The target is the plasmid stabilization system protein from Flavobacterium psychrophilum.

Target sequence: MKHELIIKEEASLEIIESYLFYESKSIGLGERFLNNPDDYFNRIQNFPEHYQIKRKPYREAFVKKFPFVIVYEISENEVIVYAVFHSSRNPSEKP

Starting antibody Fv, with VH and VL each numbered sequentially: VH: EVQLVQSGAEVKKPGESLKISCKGSGYTFTDYIIGWVRQMPGKGLEWMGDIDPDHSETYYSEKFKVQVTISADKSISTAYLQWSSLKASDTAMYYCARDEGRGGIGMDYWGQGTLVTVSS VL: DIVMTQTPLSLSVTPGQPASISCRSSQSLEDFSGNDRLHWYLQKPGQSPQLLIYEASNRYEGVPDRFSGSGSGTDFTLKISRVEAEDVGVYYCMQMIAVEDTFGQGTKVEIK

Predicted starting complex, target first:
């Protein structure tokens, strides 16, 4: 059964800001960016425990093609997205 | 110990289909993107597209978008590059490479290449 | 698309001398965090490409410290402080700020 998706206002604003950034780089790139979070949100709703807990109770999903982290929590039949923020990773620090 | 092993060289005729493979080992396959890069004889590198095997999510260069299909079977840690109808202009070396993603370091491990020759 | 332009396209170097390769992008490669999404690769004769420098200036593990990268925004440079015979090959810059990654044309480095 698919969990209900709750996106907090700050996460929504972060998504919009990212859209505008990518659109400024190339027409249409903002739309391609948006397709990534939508796919990840759908997977999180169907498989909420797929991604690791990084800081209790929060889980993190990396949007690999656009380097963003989706920070969320599972609460009963809901997944609550708190943030969608840019991440920068050093390869030597990857677990 | 990280390895990407590609399928062997191919000699084909125009109009034939082809599917070449790239098998990853020594790492968690679904943690990385697999990208495909073309190198025509005597030419430079061209990014064709890539796939996130964890989500079966693909991205294509506009040049290659309608010419090839990229796919993966994560159960056997393998990515694929596929043509439905080859052209002589598809003669090239094709590399796969592992990519951590946009927040990472780019393509850190590469396959040995698959030479595809298409001639009548 | 973001166009990546390398100069020179060919470089002939006396062993032990420095080499410098320029890469220019048609748009800024700076991401949200101020990191430049620009990488450098070497393809030695008959081999697959190998990663040298990531995010403009960071050496990949195992890469000798005679290789260094610099620059930001749209202008980037790869330097080899003392070229050795094993450094022969074609050097490529690559941007990864946009979904459609692009390589520069390549710079062939030879020993004379």
């Amino acid at each position: 059964m698919k969990h209900e998706l709750i996106i907090k206002e700050e996460a929504s604003l972060e998504i919009i800001e990212s859209y505008l950034f990518y659109e400024s780089k190339s027409i249409g790139l903002g739309e391609r960016f948006l397709n990534n979070p939508d796919d990840y949100f759908n997977r999180i709703q169907n498989f909420p425990e797929h991604y690791q807990i990084k800081r209790k109770p929060y889980r993190e999903a990396f949007v690999k093609k656009f380097p963003f982290v989706i920070v969320y929590e599972i609460s009963e039949n809901e997944v609550i997205v708190y943030a969608v923020f840019h991440s920068s990773r050093n390869p030597s620090e990857k677990p | 110990e990280v390895q990407l092993v590609q399928s062997g060289a191919e000699v084909k005729k125009p109009g034939e289909s082809l599917k070449i493979s790239c098998k990853g080992s020594g790492y968690t396959f679904t943690d990385y993107i697999i990208g495909w890069v073309r190198q025509m004889p005597g030419k430079g590198l061209e990014w064709m597209g890539d796939i996130d095997p964890d989500h079966s999510e693909t991205y294509y260069s506009e040049k290659f978008k309608v010419q090839v299909t990229i796919s993966a079977d994560k159960s056997i840690s393998t990515a694929y590059l596929q043509w439905s109808s080859l052209k002589a202009s598809d003669t090239a070396m094709y590399y796969c490479a592992r990519d951590e993603g946009r927040g990472g370091i780019g393509m850190d491990y590469w396959g040995q290449g698959t030479l595809v020759t298409v001639s009548s | 698309d973001i166009v990546m332009t390398q100069t020179p396209l060919s470089l002939s170097v006396t062993p032990g001398q420095p080499a410098s390769i320029s890469c220019r992008s048609s748009q800024s490669l700076e991401d949200f965090s101020g990191n430049d999404r620009l990488h450098w690769y070497l393809q030695k004769p008959g081999q697959s490409p190998q990663l040298l420098i990531y995010e403009a200036s960071n050496r990949y593990e195992g890469v000798p410290d005679r290789f260094s990268g610099s620059g930001s925004g749209t202008d980037f440079t790869l330097k080899i402080s003392r070229v050795e015979a094993e450094d022969v090959g074609v050097y490529y810059c690559m941007q990864m700020i946009a979904v459609e990654d692009t390589f520069g044309q390549g710079t062939k480095v030879e020993i004379k």

Every structure and binding outcome here is computed, and none is measured.

## Variant 1

Once VH Y59→F / VH G103→R / VL D31→Y is made, the binder is predicted to grip the target more loosely than the starting design does. In the starting design, VH Y59 hydrogen-bonds to target N36, VH G103 pairs its backbone with that of target R89, and VL D31 hydrogen-bonds to target H86. Losing a hydroxyl or bringing a positive charge near R89 could hurt, but the variant cannot be placed reliably on the target, so the cause stays open.

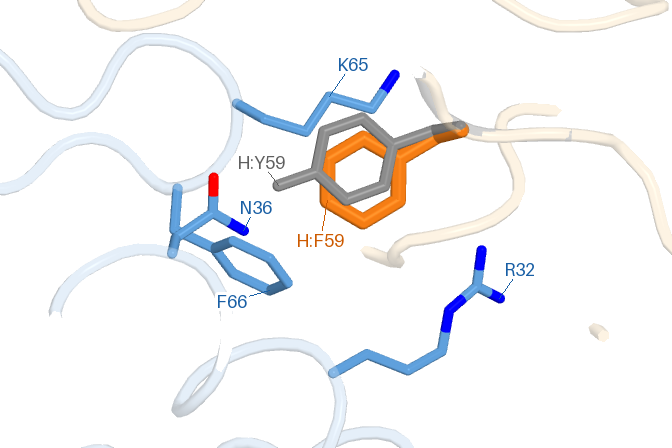
VH Y59→F laid onto the earlier pose, with the old side chain in gray, the new one in orange and target R32, N36, K65 and F66 in blue. In every panel, a dashed line is a polar contact in that particular model; only those that persist from model to model count as bonds in the text.

## Variant 2

The VH H55→N form is predicted to perform worse than the running best, still the starting design. In CDR-H2, H55 rests against target Y40, R43 and Y51 and hydrogen-bonds to R43 and Y51. Asparagine yields no dependable pose, perhaps because it lacks a ring to cover this patch.

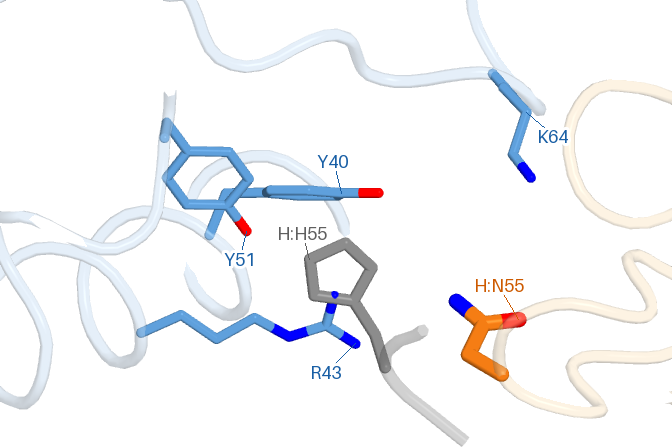
VH H55→N with target Y40, R43, Y51 and K64.

## Variant 3

VH G104→V appears to impair predicted binding. This CDR-H3 glycine only grazes target R89, and the valine form has no well-defined pose, so contacts do not explain the loss. A branched side chain may restrict the shape of the loop.

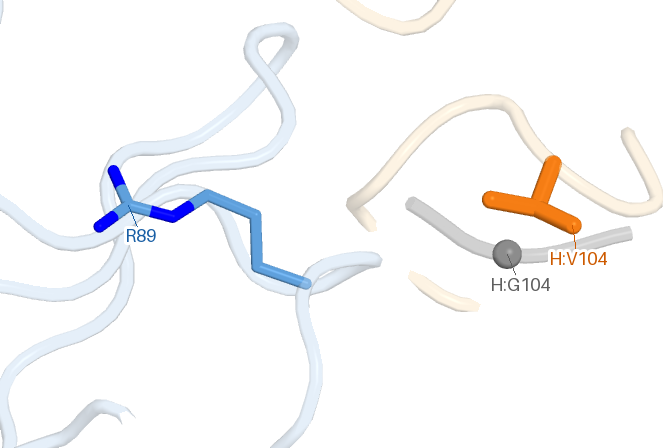
VH G104→V beside target R89.

## Variant 4

Note that VL F32→M improves predicted affinity, making this the running best. The CDR-L1 phenylalanine sits against target S18, F21, F68 and H86, and methionine covers nearly the same surface, with E17 in place of F68. A flexible hydrophobic chain may fit among the target's rings more easily than another rigid ring.

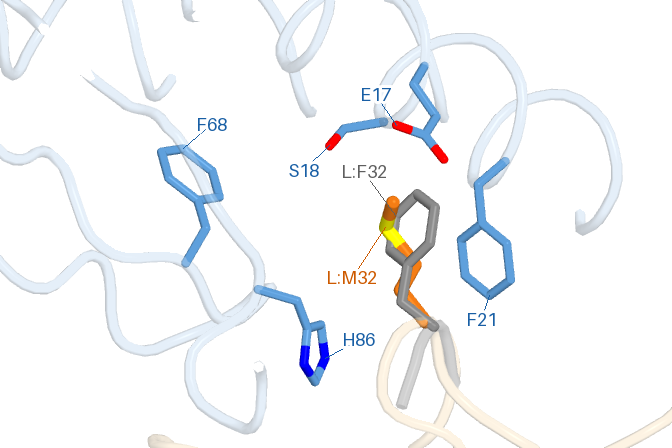
VL F32→M among target E17, S18, F21, F68 and H86.

## Variant 5

Following VL I97→T / VL D101→E, computed affinity is about maintained, and neither mutation is kept. In CDR-L3, I97 leans on target F21, whereas threonine only brushes target K25. Glutamate preserves the aspartate's salt bridge to target K65. VH E57 gains contacts with target Y40 and R43, which may offset the lost packing.

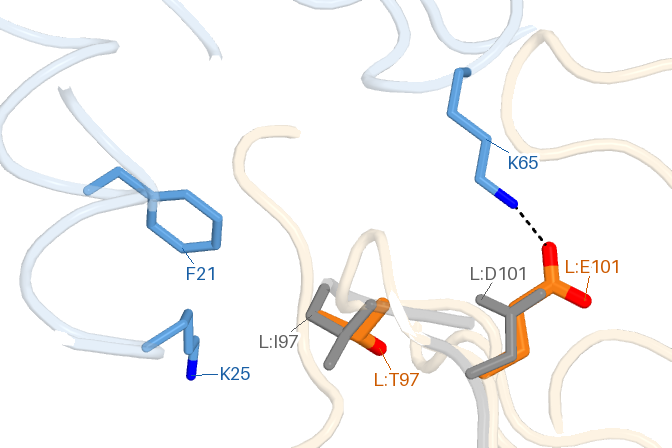
VL I97→T / VL D101→E with target F21, K25 and K65.

## Variant 6

VH G101→L / VL M32→F is likely a large setback for predicted binding. VH G101 lies lightly against target K64 and P67, and the VL mutation reverses the favorable methionine substitution. No reliable pose emerges. The reversal probably costs something and leucine may strain CDR-H3, but their shares cannot be separated.

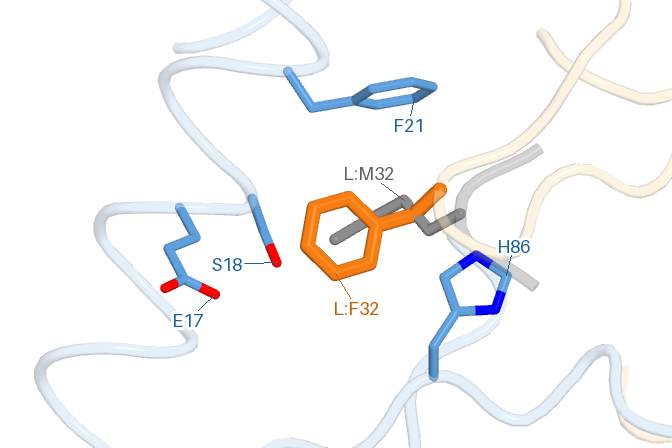
VL M32→F with target E17, S18, F21 and H86.

## Variant 7

With VH H55→R / VH E57→W / VL M32→W in place, the binder is expected to hold the target far more loosely than the running best does. The mutations replace the histidine on target Y40 and R43, a glutamate near target D39 and the methionine on target F21 and H86. All add bulk, and arginine could repel R43, but without a trustworthy pose these remain possibilities.

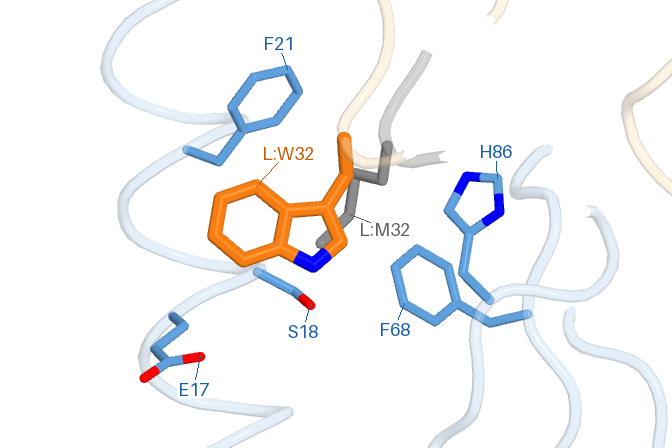
VL M32→W with target E17, S18, F21, F68 and H86.

## Variant 8

Against the target, the VH H55→F form is predicted to perform better, and it becomes the running best. Phenylalanine gives up the hydrogen bond to target R43, keeps the packing on Y40 and R43, and extends it to D39. Next door, VH D54 gains salt bridges to target R43 and K64, while VL V99 loses its backbone hydrogen bond to target K65. A broad, flat ring seems to matter more here than hydrogen bonding.

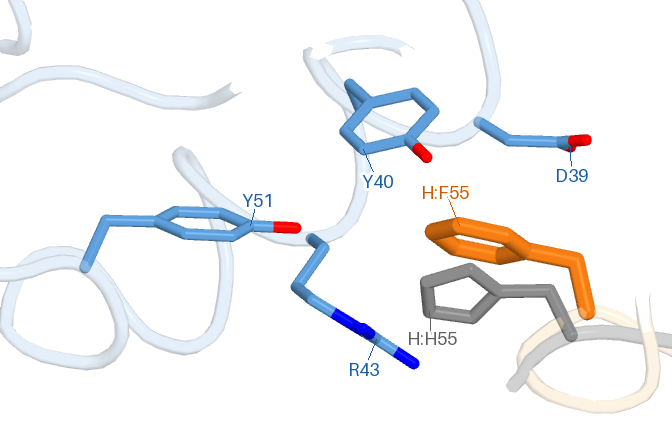
VH H55→F with target D39, Y40, R43 and Y51.

## Variant 9

VH D54→Y / VH F55→L appears to weaken modelled binding. Tyrosine trades the aspartate's salt bridges with target R43 and K64 for a hydrogen bond to target H50. Leucine keeps target Y40 but loses D39 and R43. The missing charge, the missing ring or both could be responsible.

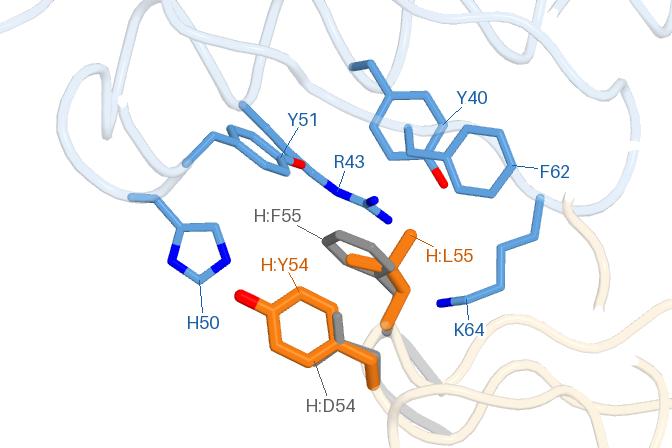
VH D54→Y / VH F55→L, with the old binder laid onto the new pose, beside target Y40, R43, H50, Y51, F62 and K64.

## Variant 10

Note that VH Y32→L leaves predicted affinity about as it is, so it is not kept. The CDR-H1 tyrosine skims target K64 and K94, and leucine is just as marginal against K64 and E93. Some CDR-H2 contacts rearrange, but this side chain probably contributes little directly.

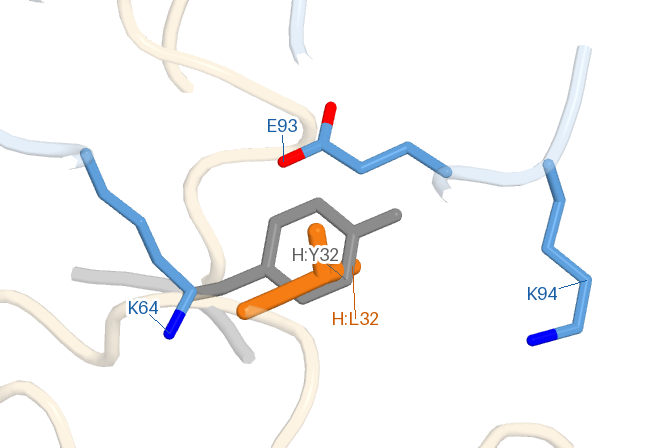
VH Y32→L near target K64, E93 and K94.

## Variant 11

After VH F55→Y / VH R102→H, expected affinity stays level with the running best, which is retained. Tyrosine keeps a ring on target R43 but loses D39 and Y40, and VH D54 loses its salt bridges. Histidine removes the arginine's like-charge approach to target K65 and forms hydrogen bonds with K64 and K65. The gains and losses may cancel.

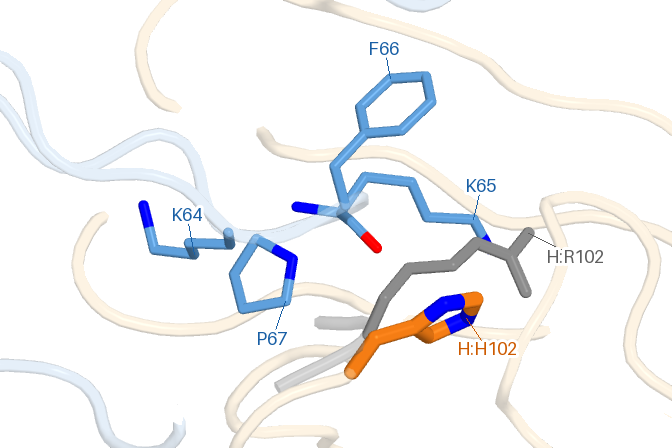
VH R102→H with target K64, K65, F66 and P67.

## Variant 12

VH G103→M is likely a wash for predicted binding and is not carried forward. Glycine makes only glancing contact with target P67, S88 and R89, while methionine packs against R89. VH D54 meanwhile swaps its salt bridges for a hydrogen bond to target H50. The loop seems to have room for this side chain without benefiting overall.

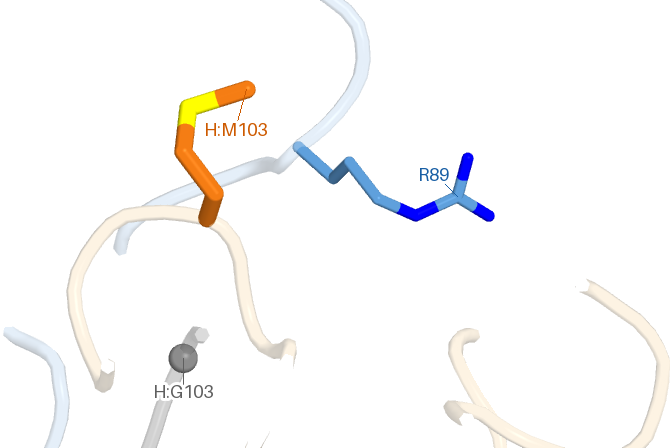
VH G103→M beside target R89, with the old binder laid onto the new pose.

## Variant 13

Once VH Y59→E / VL S28→W / VL M32→W is made, the predicted grip is far looser than that of the running best. Glutamate loses the tyrosine's packing on target R32 and hydrogen bond to N36. VL W28 lies against target K25, where serine made a backbone hydrogen bond. VL W32 keeps target F21 and H86 but loses S18 and F68. The binder shifts on the target, possibly to accommodate the tryptophans, though no single mutation can be blamed.

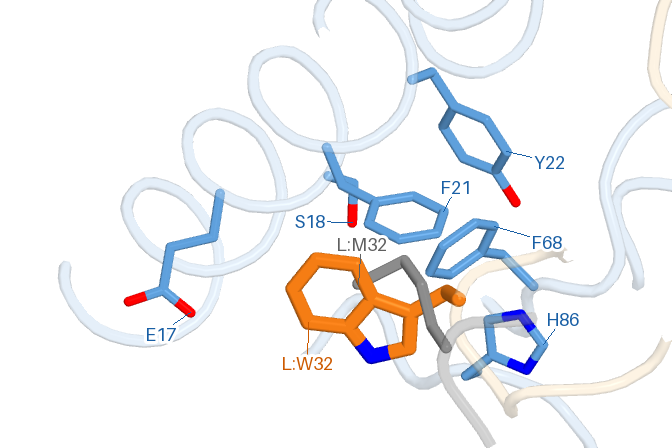
VL M32→W with target E17, S18, F21, Y22, F68 and H86.

## Variant 14

The VH E57→K / VH G101→E / VL V99→L form is computed to outperform the running best and replaces it. VH E57 sits near the like charge of target D39, and lysine turns that pairing into a salt bridge. At VL 99, leucine keeps target L29 and exchanges F66 for G28 and R32. VH 101 remains peripheral, while VH D99 gains a salt bridge to target K65. The charge reversal is a plausible explanation, but it is not tested alone.

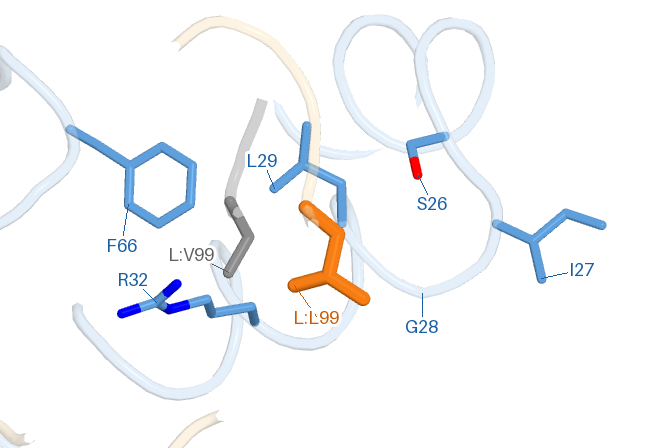
VL V99→L with target S26, I27, G28, L29, R32 and F66.

## Variant 15

VH Y59→F appears to have little effect on predicted binding and is not kept. Either ring rests on target R32, and the tyrosine makes no hydrogen bond to the target in the running best. Its hydroxyl therefore seems dispensable in this background.

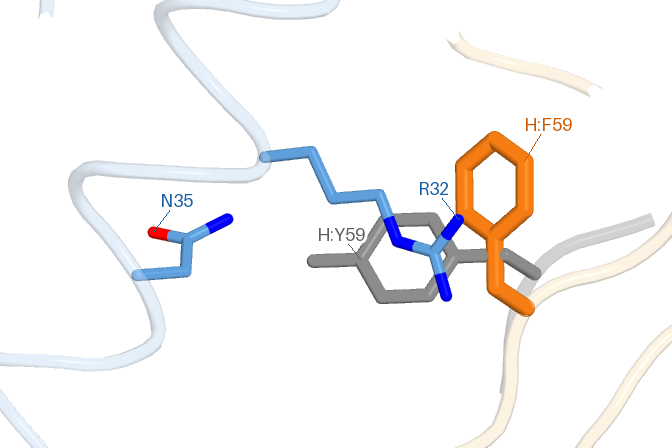
VH Y59→F with target R32 and N35.

## Variant 16

Note that VL E55→N / VL A98→G improves computed affinity, and both mutations are carried forward. In CDR-L2, asparagine gives up the glutamate's salt bridge to target R89 and makes no lasting contact. VL 98 only grazes target S26 and L29, before and after. These local contacts do not explain the gain. It may be indirect, since VH K57 now hydrogen-bonds to the backbone of target N35, VH R102 meets target F62, and VL L99 makes a backbone hydrogen bond to target R32.

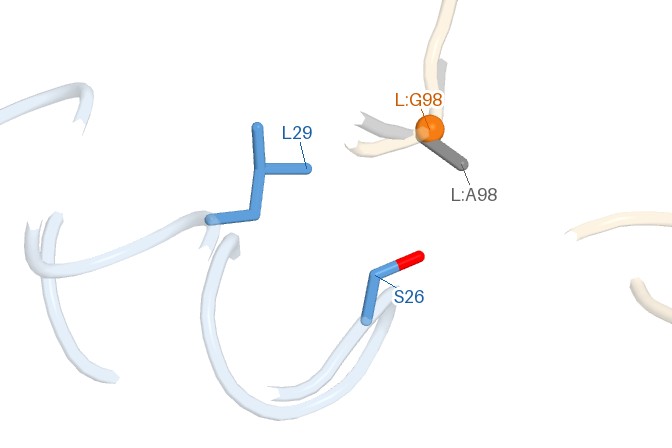
VL A98→G near target S26 and L29.

## Variant 17

Following VH F55→L, predicted affinity decreases relative to the running best. Phenylalanine spans target D39, Y40 and R43, whereas leucine reaches only Y40, and VH D54 loses its salt bridge to target K64. Made alone this time, the mutation suggests that hydrophobicity is not enough and the site prefers a ring.

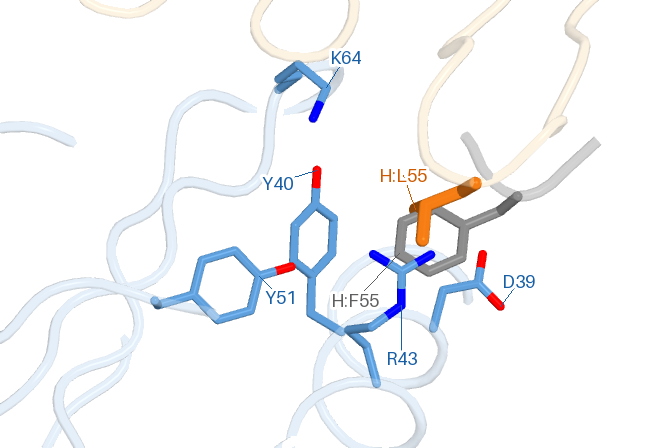
VH F55→L with target D39, Y40, R43, Y51 and K64.

## Overall best

Variant 16 is the best design, carrying VH H55→F / E57→K / G101→E and VL F32→M / E55→N / A98→G / V99→L. It is predicted to bind far better than the starting design, with moderate confidence in the modelled interface.

Final sequence: VH: EVQLVQSGAEVKKPGESLKISCKGSGYTFTDYIIGWVRQMPGKGLEWMGDIDPDFSKTYYSEKFKVQVTISADKSISTAYLQWSSLKASDTAMYYCARDEERGGIGMDYWGQGTLVTVSS VL: DIVMTQTPLSLSVTPGQPASISCRSSQSLEDMSGNDRLHWYLQKPGQSPQLLIYNASNRYEGVPDRFSGSGSGTDFTLKISRVEAEDVGVYYCMQMIGLEDTFGQGTKVEIK

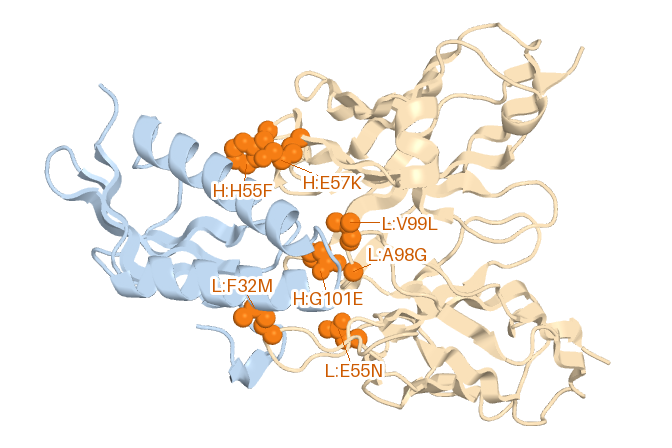
The whole final complex, with the target in pale blue, the binder in pale orange and the side chains that differ from the start as orange spheres.

## What this target wants

The predictions favor acidic residues facing target K64 and K65. VH D52 and D54 pair with the former, and VH D50, VH D99 and VL D101 with the latter. Opposite target D39, they lean toward lysine at VH 57, and against target L29 toward leucine at VL 99, although those mutations are only tested together. CDR-L1 adds hydrogen bonds to target K25 and H86, and either tyrosine or phenylalanine at VH 59 serves against target R32.

The clearest predicted preferences are an aromatic ring at VH 55, where phenylalanine covers target D39, Y40 and R43, and a flexible hydrophobic side chain at VL 32, where methionine fits among target S18, F21, F68 and H86.

The predictions argue against asparagine or leucine at VH 55, valine in place of VH G104 and phenylalanine at VL 32. Tryptophan at VL 32 is also suspect, since it appears only in combinations predicted to bind far worse.